Engineer: The target is a DUF4168 domain-containing protein from Synechococcus elongatus: MIHHWYKSLLPLVLAVWLMPLAARADDFPSPEEIDSFARSALEIEQLRQTTLNDIRDKLGQSAVPSLRCHQRDVWQQYEPSVRRSFEQFCRQSAQILDRNGLSPSRFIEIRKMQNSNPTLKNRVQTQLMQLMR

The starting design is an 80-residue minibinder: SLLERLVKKLARLVAQGAPQSELEAAAQELKEAGIPPMEFMKEAHKVTNAAAEGSSDDKKDRLFPVFLRMLKVLKKVLDQ

Computed backbone of the complex, before any changes:
Amino acid sequence: MIHHWYKSLLPLVLAVWLMPLAARADDFPSPEEIDSFARSALEIEQLRQTTLNDIRDKLGQSAVPSLRCHQRDVWQQYEPSVRRSFEQFCRQSAQILDRNGLSPSRFIEIRKMQNSNPTLKNRVQTQLMQLMR
Amino acid sequence: SLLERLVKKLARLVAQGAPQSELEAAAQELKEAGIPPMEFMKEAHKVTNAAAEGSSDDKKDRLFPVFLRMLKVLKKVLDQ
């Protein structure tokens, strides 16, 4: 009776605890993905600053919307030259990600994951330091 | 500490959108203080993490570019 009850409970408890951990482990980026993410982040940040400066000059003002490539509606109300700068940023950002072997969705996923994962944040920091030498 | 003060200064200037010349001057202070890049990077990460604690996902997303910009400005000054 005790032997049978004990065996039945152990598999259930282990399954509950292990299944969420396995799913999270499958999402954690490889060292190669962390390198690609760090390279892309630095390149896109430089591109973002260059693009924002160009748009600020064209508008004659310092306040500009965020450069979010899924929010194209925001940019349709601006003059053609500003819209071209925005579209160029989105195209060039996608090219940077493609050359580094990351999809846009995977880049966003890793970026958000480091906000809640200290191990990933530290590994990204280490990789950024290697790239900045 | 000197490290904390200089890093917080650079972070504030980046977040405020200060001109590149002001960012480079702040990074030059770090270089002249002899702060190793590793210690700068760790302190910059700590400062931006502290600002992100308890904040919205949108604010956390805005702080990552601040961190990256701090690194690029320091790199530019170190390469001079």
């Amino acid at each position: 009776m005790i032997h049978h009850w004990y065996k039945s409970l152990l598999p259930l408890v282990l399954a509950v605890w292990l299944m969420p951990l396995a799913a999270r482990a499958d999402d954690f980026p490889s060292p190669e993905e962390i390198d690609s993410f760090a390279r892309s982040a630095l390149e896109i940040e430089q591109l973002r600053q260059t693009t924002l400066n160009d748009i600020r000059d064209k508008l004659g003002q310092s306040a500009v919307p965020s450069l979010r490539c899924h929010q194209r509606d925001v940019w349709q109300q601006y003059e053609p030259s500003v819209r071209r700068s925005f579209e160029q940023f989105c195209r060039q950002s996608a090219q940077i990600l493609d050359r580094n072997g990351l999809s846009p969705s995977r880049f966003i996923e890793i970026r958000k994951m480091q906000n809640s994962n200290p191990t990933l944040k530290n590994r990204v920091q280490t990789q950024l330091m290697q790239l900045m030498r | 500490s000197l490290l904390e003060r200089l890093v917080k200064k650079l972070a504030r200037l980046v977040a405020q959108g200060a001109p590149q010349s002001e960012l480079e001057a702040a990074a030059q202070e770090l270089k002249e203080a002899g702060i190793p890049p590793m210690e700068f990077m760790k302190e910059a990460h700590k400062v931006t993490n502290a600002a992100a604690e308890g904040s919205s996902d949108d604010k956390k997303d805005r702080l990552f570019p601040v961190f990256l910009r701090m690194l690029k400005v320091l790199k530019k000054v170190l390469d001079q």

How does it sit?

Analyst: Every structure and binding outcome here is computed rather than measured. The binder uses its third and fourth helices. On helix 3, M38, M41, H45 and N49 face target K121, Q125 and M129. Helix 4, from K60 to K75, lies across a largely helical target surface, where nonpolar F37, A41, L128 and M132 sit among polar and charged residues.

Engineer: Binder F64 rests against target F37, A41, R111 and Q114. Is the F64Q mutant a poorer binder than the start?

Analyst: Yes, it is predicted to be far poorer, with no reliable bound arrangement. Polar glutamine probably cannot replace a large ring against this partly nonpolar patch.

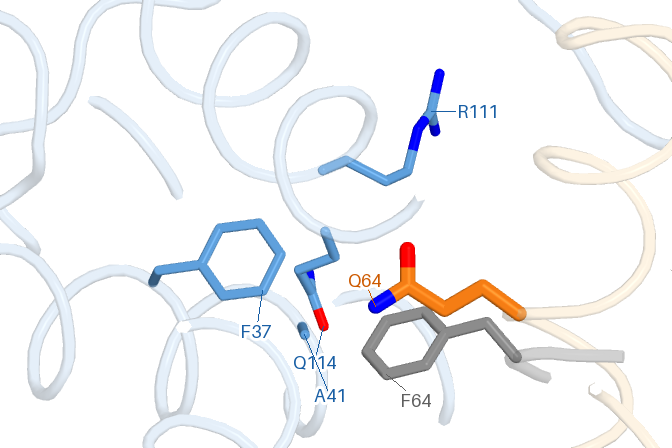
F64Q with target F37, A41, R111 and Q114; the old side chain is gray, the new one orange and target residues blue. Throughout, dashed lines are the polar contacts of just the one model drawn; some don't hold up in repeat predictions, and the text doesn't count them.

Engineer: Binder M41 touches target M129, and its backbone hydrogen-bonds to Q125. I'm curious whether M41T leaves the target bound more firmly.

Analyst: No, less firmly, by prediction. Threonine still touches M129, but the hydrogen bond goes. Its short, branched side chain may seat the helix less well.

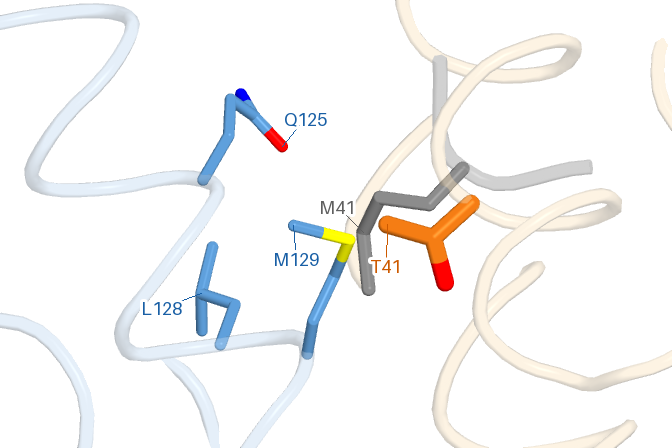
M41T with target Q125, L128 and M129.

Engineer: Binder N49 lies against target K121 and hydrogen-bonds to it. Does binding get worse or better with N49Y?

Analyst: Worse, the predictions say. Tyrosine finds no lasting contact, perhaps being too bulky here. Elsewhere, binder D61 trades its backbone hydrogen bond to target R111 for a salt bridge, and binder R62 nears the similarly charged target R68.

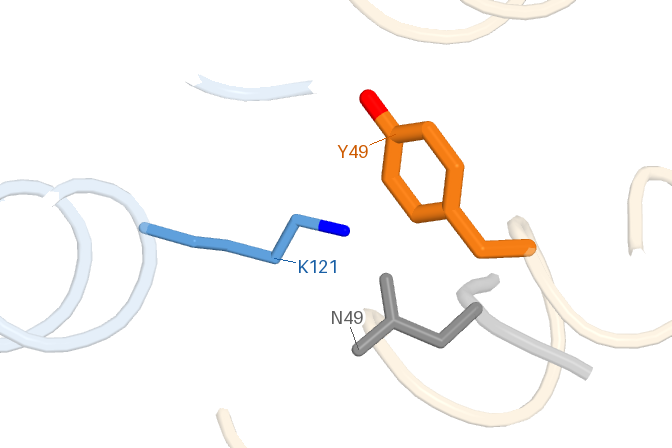
N49Y with target K121.

Engineer: Binder D61 has that backbone bond to target R111, plus a salt bridge with K112. What would you anticipate from D61Q?

Analyst: A large decline in predicted binding. Glutamine keeps the backbone bond and touches target K112 and N115, but forms no salt bridge. A carboxylate probably suits this positively charged stretch better.

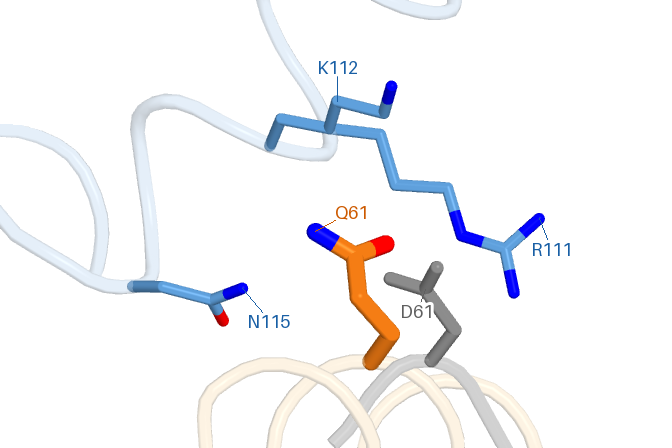
D61Q with target R111, K112 and N115.

Engineer: Back to binder N49, the partner of target K121. Is the N49D mutant a poorer binder than the start?

Analyst: Yes, poorer as modelled. Aspartate forms a salt bridge with K121, and binder D61 gains one with target R111. Binder R62 again approaches target R68, which may cost something, but the contacts don't clearly explain the loss.

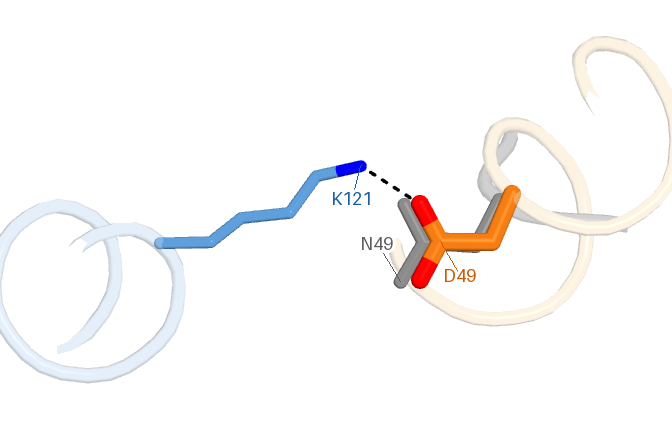
N49D with target K121.

Engineer: Does F64L, replacing the binder's ring beside target F37, A41, R111 and Q114, hold the target more firmly?

Analyst: No, the computed hold is far weaker. Leucine reaches only R111, suggesting that the site needs the ring's size and shape as well as nonpolar character.

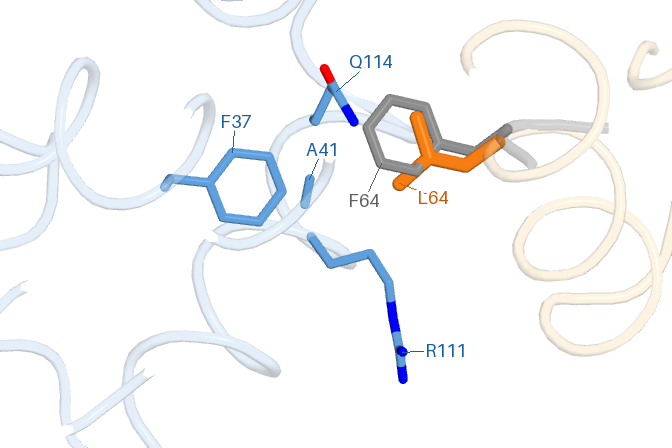
F64L with target F37, A41, R111 and Q114.

Engineer: Binder K75, late in helix 4, leans on target M132. Can you tell me whether binding gets worse or better with K75N?

Analyst: Much worse, by prediction, and no dependable pose emerges. Lysine's long carbon chain may cover the methionine in a way that short, polar asparagine cannot. Asparagine also favors helices less.

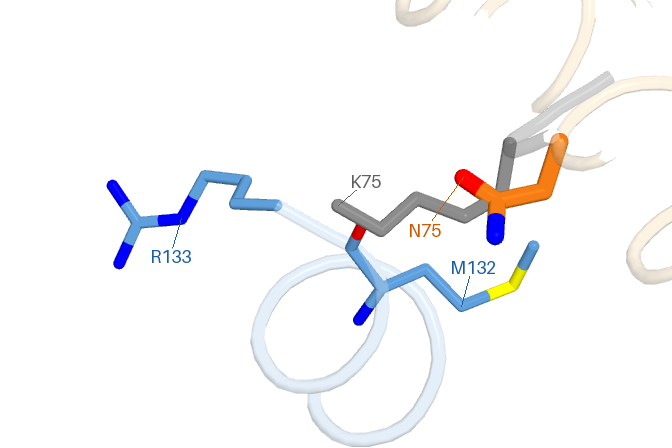
K75N with target M132 and R133.

Engineer: What would you expect from M41Q, where the binder's methionine meets target Q125 and M129?

Analyst: A predicted decline. Both the backbone hydrogen bond and the M129 contact survive, so the contacts leave this unexplained. Methionine's less polar surface may simply suit M129 better.

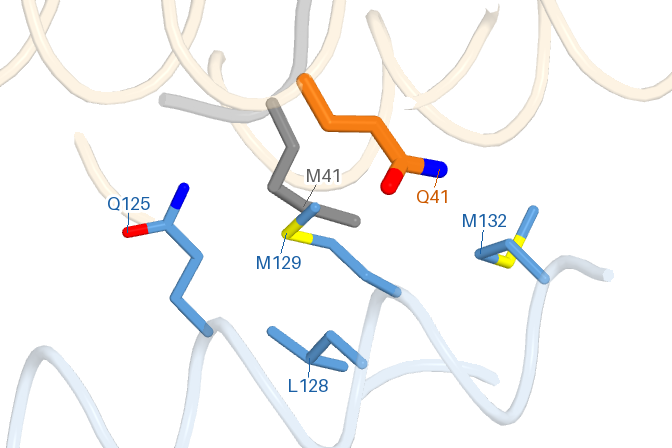
M41Q with target Q125, L128, M129 and M132.

Engineer: Binder L68, in the middle of helix 4, sits against target A41, E45 and L128. Is L68K a poorer binder?

Analyst: Yes, far poorer in the predictions, which give it no trustworthy placement. Despite nearby E45, burying a charge beside A41 and L128 is probably costly.

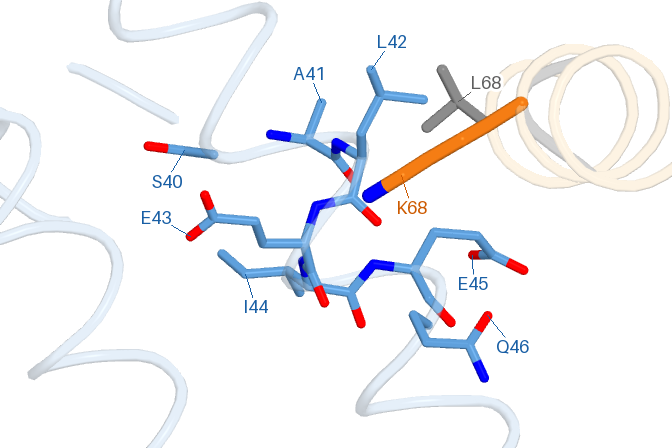
L68K laid onto the earlier design's pose, with target S40 through Q46.

Engineer: Does L68V, shortening that same leucine, leave the target more firmly bound than the start does?

Analyst: No, less firmly, as modelled. Valine touches target L42 and E45 but misses A41 and L128, probably for lack of reach. Binder R69 also meets target E45, while binder R62 nears target R68.

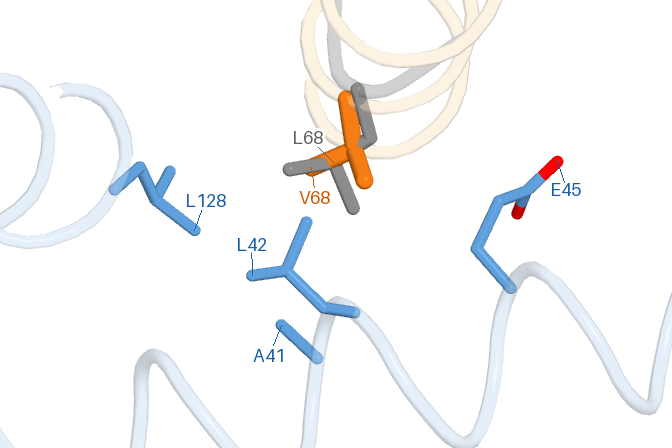
L68V with target A41, L42, E45 and L128.

Engineer: M41A trims the binder's methionine beside target Q125 and M129. Worse or better?

Analyst: Far worse, by prediction. Alanine still touches M129, but the backbone bond to Q125 goes, as does that from binder D61 to target R111. Binder F64 leaves target A41, and binder R62 nears target R68. So small a side chain may let the whole binder shift.

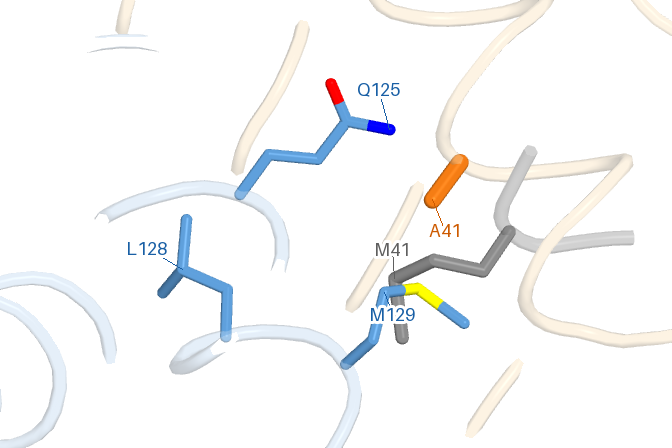
M41A with target Q125, L128 and M129.

Engineer: What would you anticipate from F64D, at the binder's contact with target F37, A41, R111 and Q114?

Analyst: A steep computed decline, with no convincing complex. Even with R111 nearby, a small charged group probably suits F37 and A41 poorly. The start remains the best design so far.

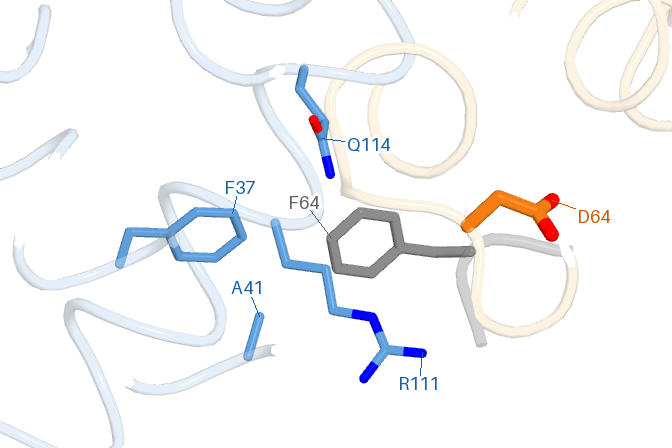
F64D laid onto the earlier design's pose, with target F37, A41, R111 and Q114.

Engineer: Binder K72, on helix 4, touches target Q46. Is the K72F mutant a poorer binder?

Analyst: No, it is predicted to be a better one. The ring keeps Q46 and adds target L42, E45 and M132, probably covering nonpolar surface that lysine leaves unused. K72F is carried forward.

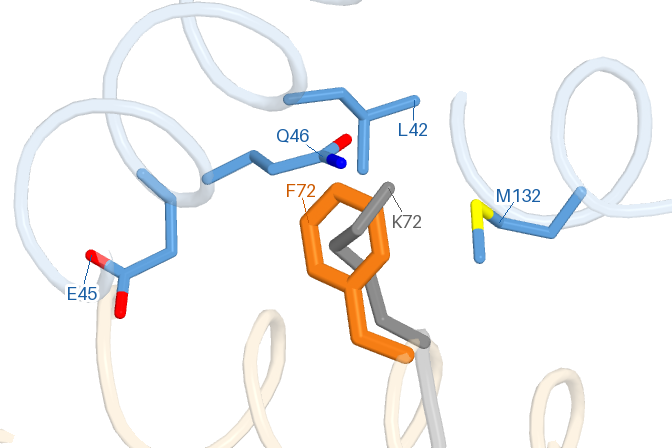
K72F with target L42, E45, Q46 and M132.

Engineer: In that design, binder F64 touches target L128 as well as its earlier partners. I'm curious whether adding F64M gives firmer binding.

Analyst: No, far weaker binding is expected. Methionine only grazes target Q114. Binder N49 stops resting on target K121, and binder D61 loses its backbone bond to target R111. A flexible chain apparently cannot fill the ring's place.

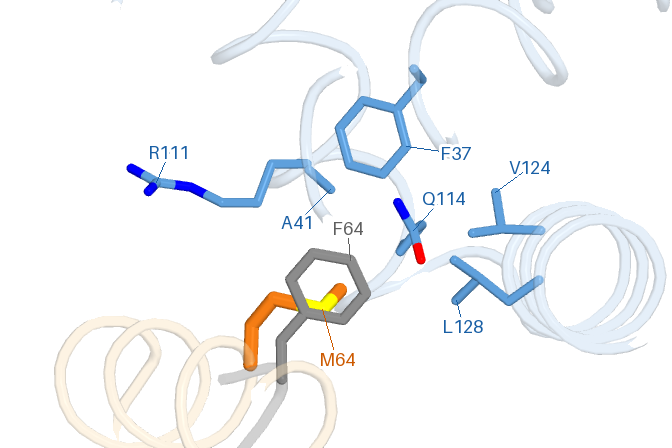
F64M with target F37, A41, R111, Q114, V124 and L128.

Engineer: Binder K60 lies against target N115 and hydrogen-bonds to its backbone. Does binding get worse or better with K60H?

Analyst: Worse, as computed. Histidine touches N115 without the hydrogen bond, perhaps lacking lysine's reach. Binder D61 also swaps its backbone bond to target R111 for a salt bridge.

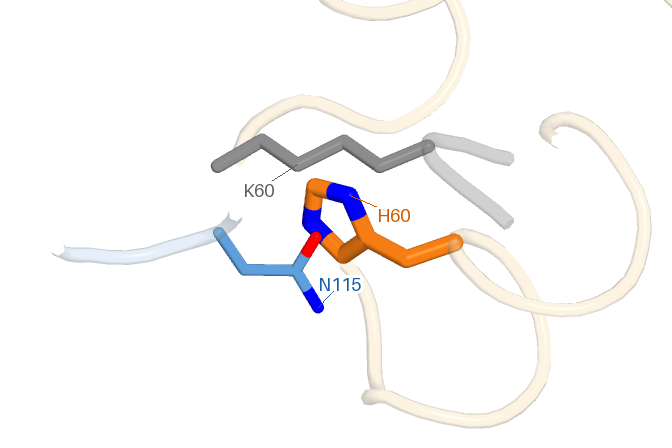
K60H with target N115.

Engineer: In the best design so far, binder D61 hydrogen-bonds to target N115 and, through its own backbone, to R111. What would D61A do?

Analyst: Predicted binding falls sharply. Alanine scarcely reaches either partner, and binder F72 loses target L42, E45 and M132. The aspartate's polar contacts may help position all of helix 4.

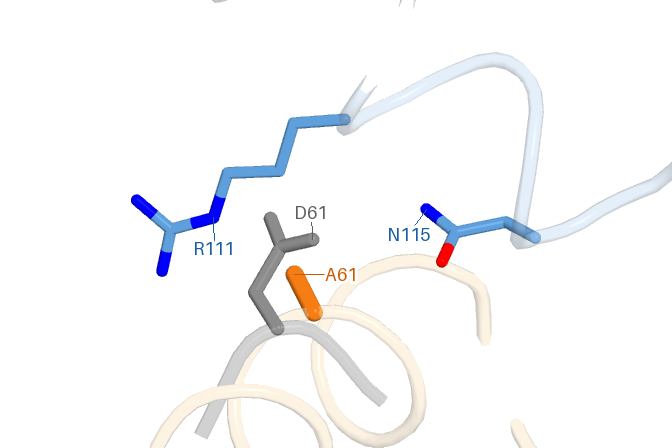
D61A with target R111 and N115.

Engineer: K60G removes the binder side chain that holds target N115. Is this mutant poorer than the best design so far?

Analyst: Yes, poorer by prediction. Glycine only brushes N115, and binder D61 loses its backbone bond while gaining salt bridges with target R111 and K112. As with histidine, the missing hydrogen bond to N115 may matter, and glycine may also loosen the helix.

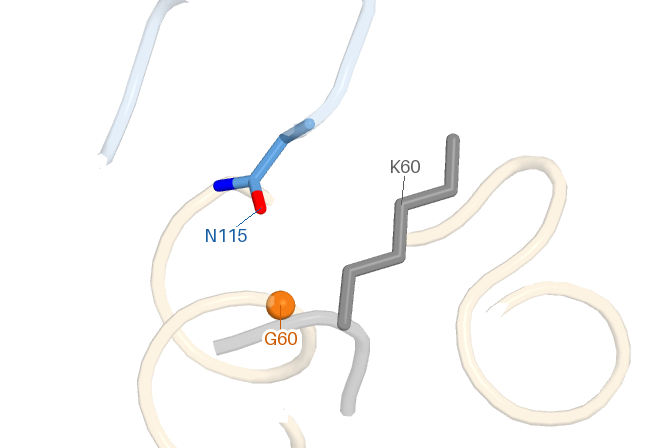
K60G with target N115.

Engineer: Binder P65, in helix 4, makes only glancing contact with target E45, R48 and R111. Does P65R leave the target more firmly bound?

Analyst: Yes, more firmly in the predictions, so it joins K72F. Arginine lies against E45 and R48, despite sharing R48's charge. Binder F64 gains target V124, and binder L68 gains target L42. Binder D61 trades its backbone bond to R111 for a salt bridge, and binder N49 lets go of target K121. The gain could reflect added packing, removal of a helix-straining proline, or both.

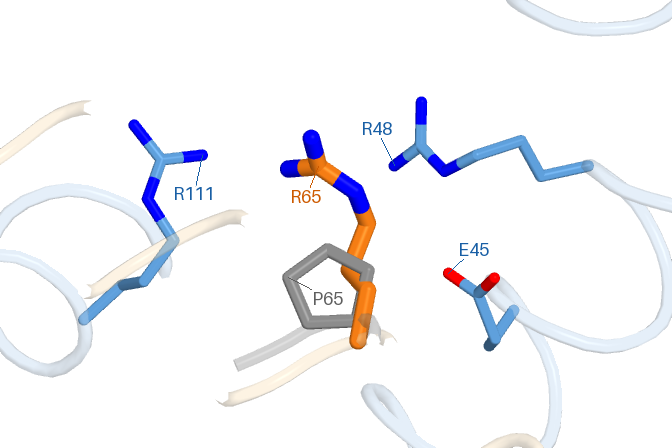
P65R with target E45, R48 and R111.

Engineer: Binder H45 now hydrogen-bonds to target N122 and Q125 and rests on the latter. Is binding worse or better with H45A?

Analyst: Better, as modelled, and the mutation is kept. Alanine hardly meets Q125, so the contacts don't explain the gain. Removing bulk might let helix 3 settle more comfortably.

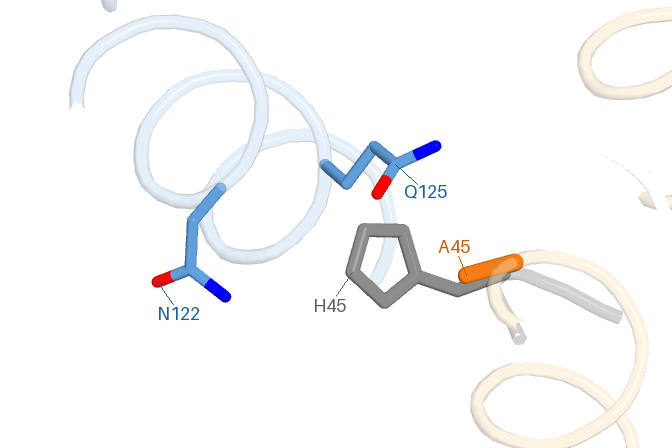
H45A with target N122 and Q125.

Engineer: Which design is best overall?

Analyst: The one combining H45A, P65R and K72F, predicted to bind far better than the start: SLLERLVKKLARLVAQGAPQSELEAAAQELKEAGIPPMEFMKEAAKVTNAAAEGSSDDKKDRLFRVFLRMLFVLKKVLDQ

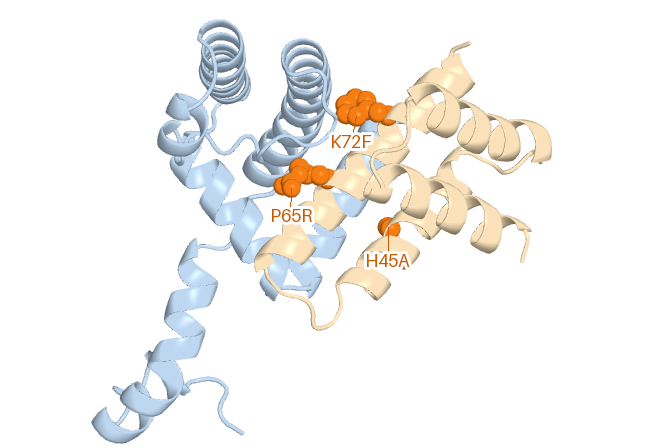
The final complex, with the target pale blue, the binder pale orange and side chains that differ from the start as orange spheres.

Engineer: What does this target want from a binder?

Analyst: The predictions favor a nonpolar face on helix 4. That means phenylalanine at 64 against target F37, A41, V124 and L128, leucine at 68 against target A41, L42 and L128, and phenylalanine at 72 reaching target L42 and M132.

Around that core, they favor lysine at 60 for target N115, aspartate at 61 for target R111 and N115, arginine over proline at 65, and lysine over asparagine at 75. On helix 3, they prefer methionine at 41 against target M129, alanine over histidine at 45, and asparagine at 49.

They argue against losing the ring at 64, shortening or charging 68, removing the carboxylate at 61, or making 41 small or polar. An extra salt bridge or hydrogen bond does not by itself ensure better predicted binding.